# A helical minibinder against a Streptomyces PLAT domain

The site on this Streptomyces PLAT domain-containing protein posed a mixed chemical problem. Its strands placed small alanine and glycine residues near long, positively charged arginines, while an adjoining loop presented proline rings. A binder had to accommodate nonpolar surface and charge side by side.

Target sequence: MADNGSARLAAGAVTFVTANEDRDHDTGINISVRTPDGVEAASISVPFGQFKDGTTAGPYPLDVLTETTKDGLSNGTATVTIHPNGDDTWRFDMRLRLRFTDNTHLSVSAENIELNDDRNTTQISLGGPPN

Starting binder, 83 residues: SLEEERVRRYYELMRRYEESGDADLLEEAYFVMTGLPDESLVEIFSETLESYPNDTELILRLFIKAAKDPEIKRRLRRILEAQ

Folding the sequences together gives this model.
């Protein structure tokens, strides 16, 4: 079946898996999903809390901010920003899933993300829709 | 009806989530919730929280996000704040 690129973004959720390390991480995190044109389609801020070694956090539901389409989000980005409490390095995997009004999904996985108080932001490509 | 099928799928996903703790099942249940009208969400809300008391805060945040009516969102937020 051909992809319905006009479908609108309806919902999103993100999960994090903290890498096995010898301590928990106390940080806030923000995810901002943007089109290539810079339109912020969705975001979530998770307040300070511990991300325990080897555990899954979430799912955290995104706020859908601006009406966008599946085609409009193609080649967009998810900007991941942490707000650590002190000098801390957090290593984690992230999975972002976006649901569209036609009940299709765009899924983005990023593994081995490493952020800290000096380098607290990274960008993950949404790419095109996977099959 | 489509609504009844979605509610049955919601309960199936939540049952499997209770058995496994698999966050992917709760995520999929949340996506089913986003497709339900608010009256269906209200109907399933009490049973859900009674059945999953250890995850109350997380589940409340999902219901708040899925609900469309600002009055229902506000009532759910008050319950969350009392946690």
């Amino acid at each position: 079946m051909a992809d319905n690129g006009s479908a609108r973004l309806a919902a999103g959720a993100v999960t994090f898996v903290t890498a096995n390390e010898d301590r928990d991480h106390d940080t806030g995190i923000n995810i901002s999903v943007r089109t290539p044109d810079g339109v912020e389609a969705a975001s979530i801020s998770v307040p300070f809390g511990q991300f325990k070694d080897g555990t899954t956090a979430g799912p955290y539901p995104l706020d859908v901010l601006t009406e966008t389409t599946k085609d409009g989000l193609s080649n967009g980005t998810a900007t991941v920003t942490i707000h650590p409490n002190g000098d801390d390095t957090w290593r984690f995997d992230m999975r972002l899933r976006l649901r569209f009004t036609d009940n299709t999904h765009l899924s983005v996985s990023a593994e081995n993300i490493e952020l800290n108080d000096d380098r607290n932001t990274t960008q993950i490509s949404l790419g095109g829709p996977p099959n | 009806s489509l609504e009844e099928e979605r509610v049955r799928r919601y309960y199936e996903l939540m049952r499997r989530y209770e058995e496994s703790g698999d966050a992917d099942l709760l995520e999929e249940a949340y996506f089913v919730m986003t497709g339900l009208p608010d009256e269906s969400l209200v109907e399933i809300f009490s049973e859900t929280l009674e059945s999953y008391p250890n995850d109350t805060e997380l589940i409340l945040r999902l219901f708040i996000k899925a609900a469309k009516d600002p009055e229902i969102k506000r009532r759910l937020r008050r319950i969350l704040e009392a946690q």

Binding was never measured, and all structures and outcomes described here were computational predictions.

At the start, binder helix 2 lay across the target strands bearing A11, G12, A13, R95, R97 and R99. It also reached the target loop containing P59 and P61, as did helix 4. Each mutant was compared with its parent, the best design at that point.

## The strands and the proline loop

F31D/L62D sharply reduced predicted binding. In the parent, binder F31 covered target A11, G12, A13, R97, R99 and H105, and binder L62 rested on target P61. The mutant could not be placed reliably on the target. Burying carboxylates in place of hydrophobic groups was probably costly, although neither edit was isolated.

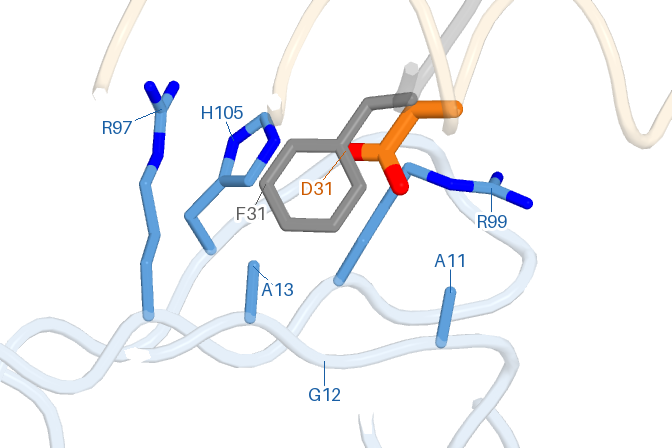
F31D, overlaid on the parent's pose near target A11, G12, A13, R97, R99 and H105, with the old side chain gray, the new one orange and target residues blue. Each close-up shows one of several predicted models, with close polar atoms joined by dashes; some don't hold up in repeat predictions, and the text doesn't count them.

Once K65A was made, the binder was predicted to grip more tightly than the parent. The helix 4 lysine had touched target P61 and L62 and formed a salt bridge with target D63, whereas alanine met only P61. That bridge may not have repaid the cost of immobilizing and partly desolvating a flexible lysine. This mutant became the parent.

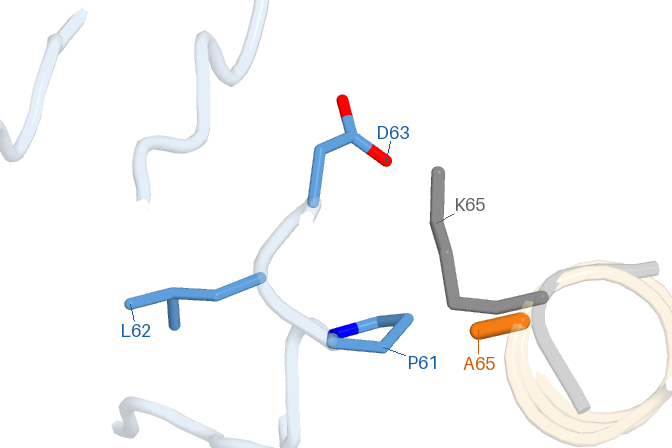
K65A beside target P61, L62 and D63.

With F31L/L58M in place, modelled binding was about the same as the parent's. Binder L31 kept target A11, G12 and R97, lost A13 and H105, and gained L98 and a backbone hydrogen bond to R99. Binder M58 only grazed target G58 and P59, while binder E27 traded its salt bridge to target R95 for hydrogen bonds with T15. Leucine appeared to be a workable substitute at position 31 in this pairing, but neither edit was kept.

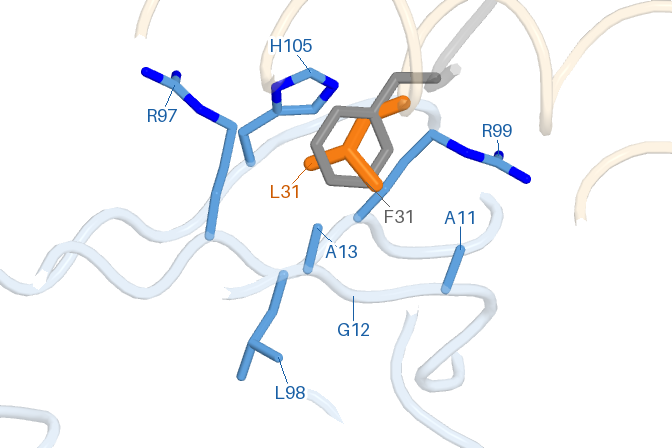
F31L among target A11, G12, A13, R97, L98, R99 and H105.

## Helix 2 and its neighbours

L26M/E27V boosted predicted binding, and both edits were carried forward. Methionine retained the contact with target P59. Valine kept glutamate's contacts with target A13, P59 and R97 but gave up its salt bridges to R95 and R97. Binder E28 now paired with target R97, and binder F31 reached target L98. A nonpolar residue plausibly suited the space between alanine and proline while a neighbour supplied the charge, but the gain belonged to the pair of edits.

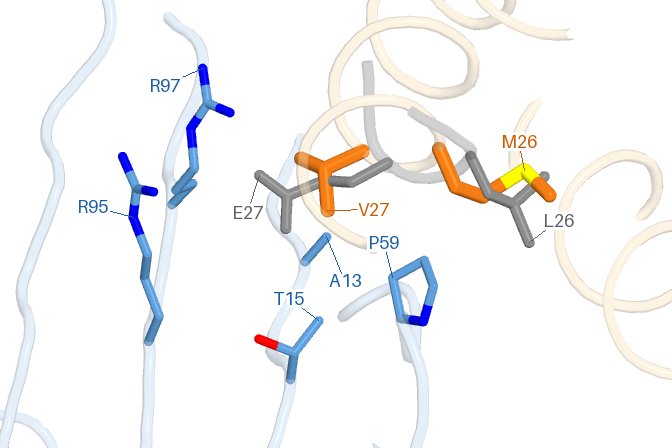
L26M/E27V near target A13, T15, P59, R95 and R97.

After F31Q, the computed grip was far looser than the parent's. Glutamine stayed against target R97, R99 and H105 and hydrogen-bonded to the R97 backbone, but it left A11, G12 and L98. The new polar interactions apparently could not replace hydrophobic cover over this patch, which leucine had preserved.

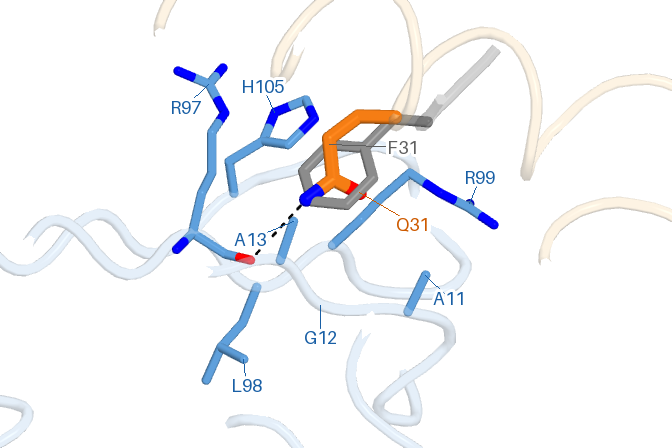
F31Q with target A11, G12, A13, R97, L98, R99 and H105.

With D24Q/Y30L, predicted binding was much weaker. Binder residue 24 exchanged its salt bridge to target R95 for hydrogen bonds with T15 and R97. Binder Y30 had spanned target A13 and P61, whereas leucine reached only P61. The lost charge, the shorter reach or both could have been responsible.

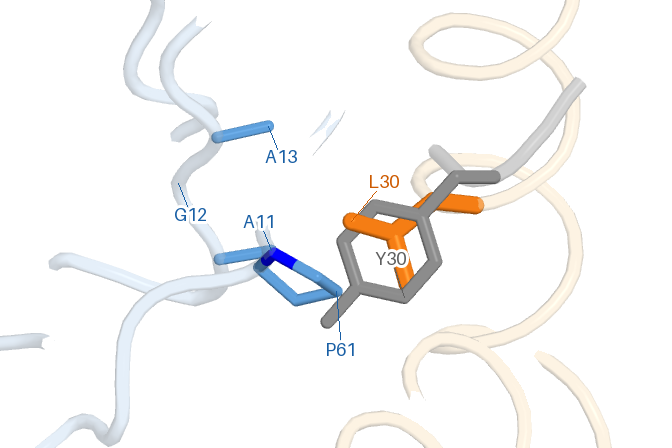
Y30L near target A11, G12, A13 and P61.

Y30Q/L62K greatly reduced modelled binding. Both original binder residues had lain against target P61, with Y30 also meeting target A13. No dependable bound arrangement emerged, so the new contacts were unknown. An amide and a charged amine were probably poor partners for the nonpolar proline ring.

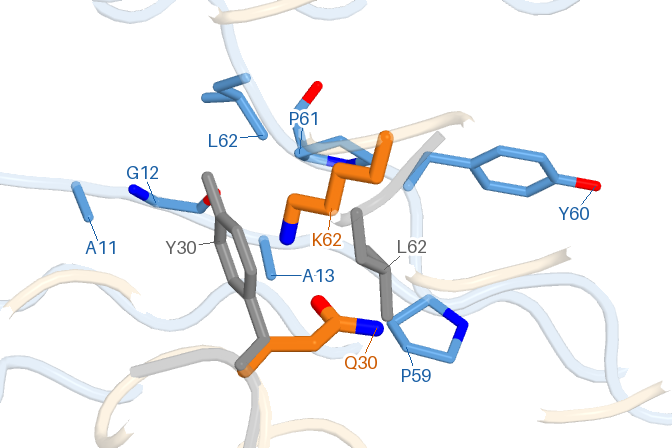
Y30Q/L62K, overlaid on the parent's pose near target A13, P59, Y60 and P61.

Once M26L/V27I/L58F was introduced, the binder was expected to hold more loosely than the parent. Binder L26 still met target P59, and binder I27 kept valine's partners. On helix 4, F58 retained target G58 but shifted from P59 to Y60. Added bulk or the loss of methionine may have impaired the fit, but the contacts did not settle the cause.

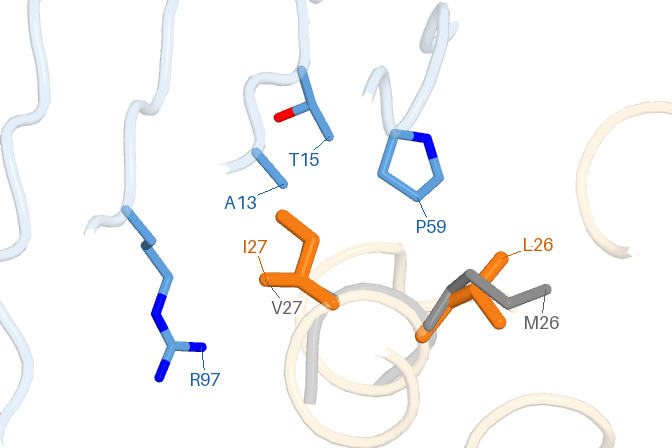
M26L/V27I beside target A13, T15, P59 and R97.

With F31I/G35A in place, computed binding was weaker than the parent's. Isoleucine retained target R97, R99 and H105 but lost A11, G12 and L98. Binder A35 settled against target R99, which glycine had only brushed. Isoleucine branches closer to the backbone than leucine does, so shape probably mattered at position 31 as well as hydrophobicity.

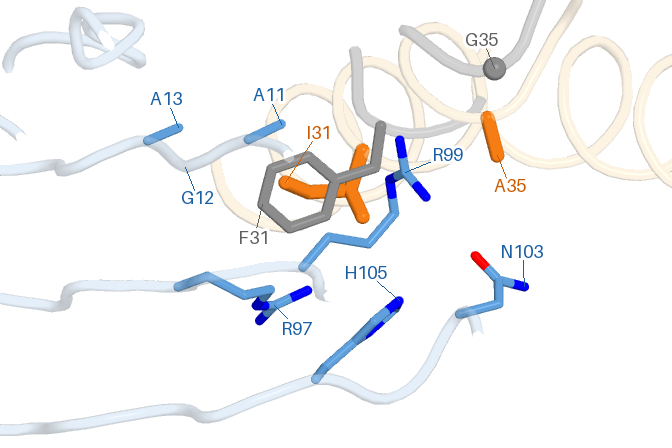
F31I/G35A near target A11, G12, R97, R99, N103 and H105.

## The rim and centre of the site

A23S/E28D/L58T improved predicted binding and gave the next parent. Binder S23 remained marginal to the interface, D28 preserved the salt bridge to target R97, and binder T58 kept target P59 while releasing G58. Elsewhere, binder D24 gained a salt bridge to target R97, and binder R61 came against target Y60 and P61. These indirect adjustments may explain the gain, which could not be assigned to any single edit.

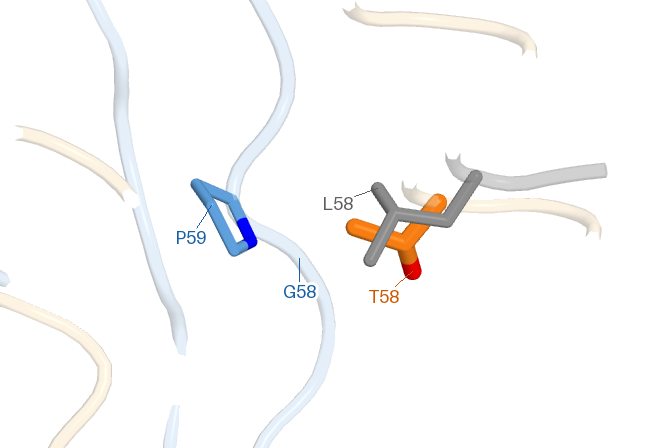
L58T next to target G58 and P59.

When F31I was made alone, the modelled grip was far looser than the new parent's. Of phenylalanine's broad footprint on the target, only R99 remained, and binder R61 also lost target P61. This isolated isoleucine as a poor replacement in this background.

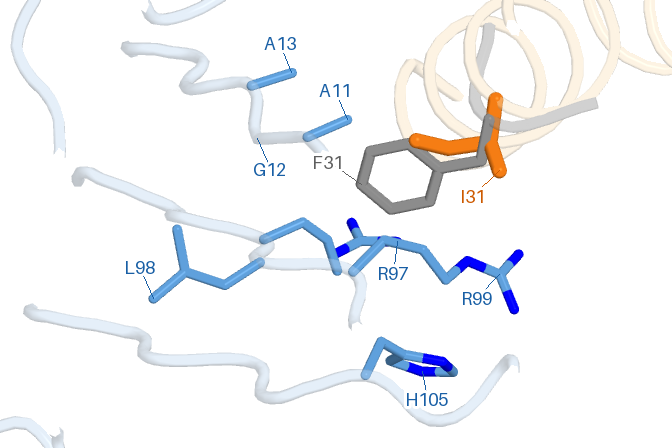
F31I among target A11, G12, A13, R97, L98, R99 and H105.

With S23F, predicted binding was about the same, and the parent was retained. Serine had skimmed target T15 and T56, while phenylalanine made fuller contact with T56 and reached P59. Extra contact at this rim position brought no evident benefit.

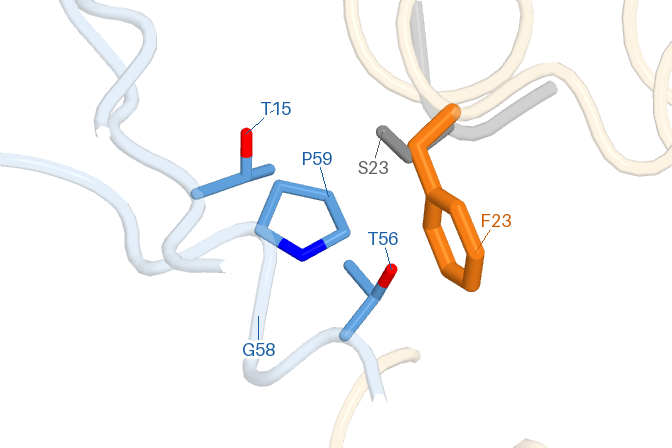
S23F near target T15, T56, G58 and P59.

F31E reduced computed binding. Glutamate formed a salt bridge with target R97 and a hydrogen bond with H105, but it abandoned A11, G12 and L98. Binder D24 also lost its own bridge to target R97. Charge pairing may have partly offset the lost cover, since the penalty was smaller than for F31I in the same parent.

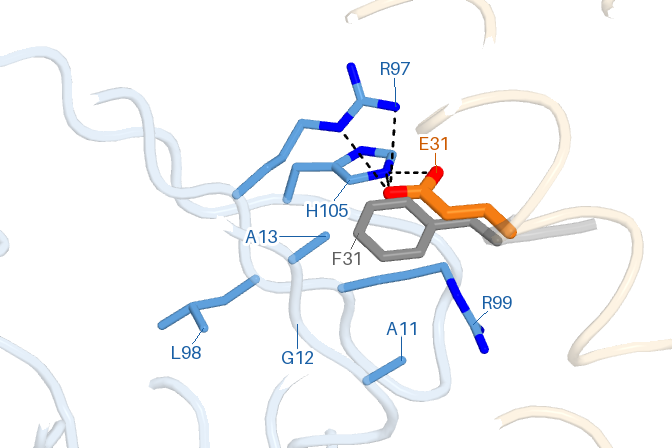
F31E with target A11, G12, A13, R97, L98, R99 and H105.

Once A65S was made, the binder was predicted to grip about as tightly as the parent. Serine touched target P61 just as alanine had, suggesting that a small side chain sufficed with or without a hydroxyl. Alanine was kept.

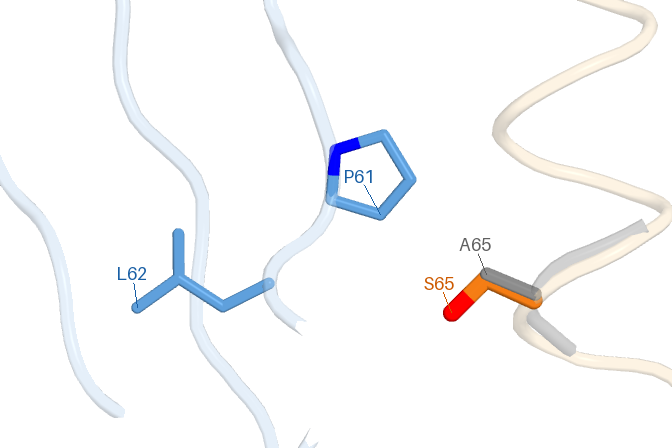
A65S beside target P61 and L62.

## Between the prolines and the arginines

With M26W/V27Y/R61T in place, modelled binding was far weaker. Binder W26 stayed on target P59, and Y27 added contacts with target V14 and T15, along with hydrogen bonds to T15 and the R95 backbone. However, binder residue 61 lost target Y60, binder F31 lost target L98, and binder T58 lost target P59. The large rings may have made their contacts by displacing other parts of the interface, although removal of the arginine could also have contributed.

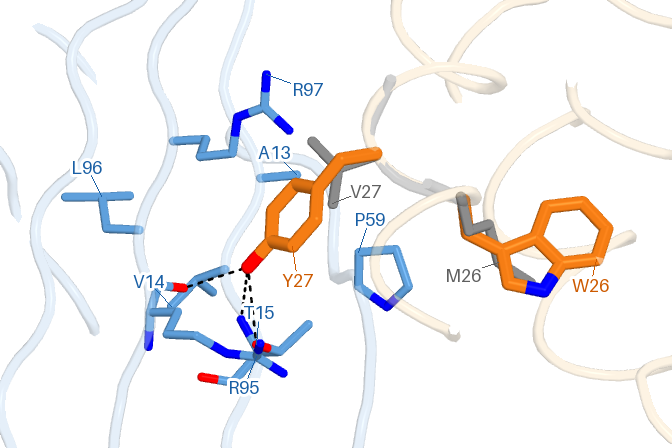
M26W/V27Y near target A13, V14, T15, P59, R95 and R97.

D24Q/D28Q/Y30W strongly reduced predicted binding. The glutamines removed the salt bridges to target R95 and R97. Binder Q24 still touched target R95 and hydrogen-bonded to T15, while binder Q28 scarcely reached target R97. Tryptophan added target A11 and G12 to tyrosine's contacts. Lost charge pairing was a likely cause, but a penalty from the larger ring could not be excluded.

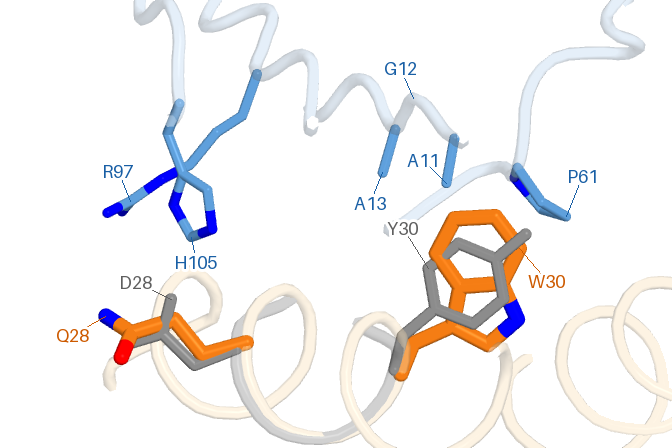
D28Q/Y30W with target A11, G12, A13, P61, R97 and H105.

## The whole interface

The best design carried A23S/L26M/E27V/E28D/L58T/K65A. It was predicted to bind far better than the starting design, and its interface was modelled with confidence.

Final sequence: SLEEERVRRYYELMRRYEESGDSDLMVDAYFVMTGLPDESLVEIFSETLESYPNDTETILRLFIAAAKDPEIKRRLRRILEAQ

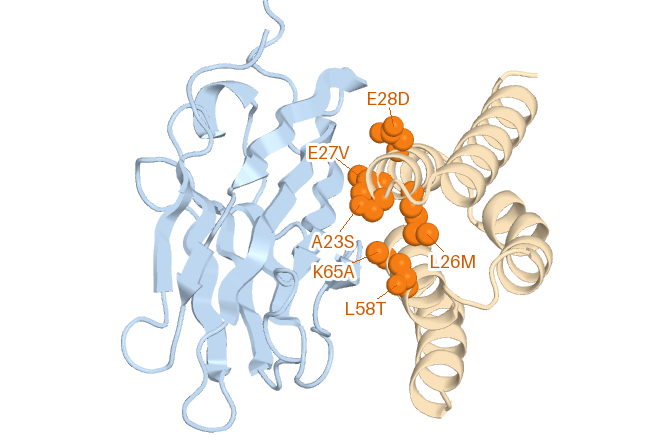
The final complex, with the target pale blue, the binder pale orange and side chains that differ from the start shown as orange spheres.

The predictions favored a hydrophobic centre with acidic residues alongside it. The clearest requirement was at binder position 31, where phenylalanine covered target A11 and G12 and reached L98 and the nearby arginines. Leucine was tolerated in a paired edit, whereas isoleucine, glutamine and glutamate were each disfavored alone. Binder Y30 and L62 against target P61, and binder D24 and D28 facing target R95 and R97, also appeared worth preserving, although that evidence came from combined edits. Binder T34, which hydrogen-bonded to target R99, was never varied.

Around target P59, the favored binder combination was a flexible M26 with compact V27 and T58. Position 65 did better with a small side chain than with lysine, and position 23 accepted either serine or phenylalanine. The predictions argued against polar replacements in the hydrophobic centre, combinations that neutralized the acids facing the arginines, and combinations that put large aromatic rings at binder positions 26, 27 or 58.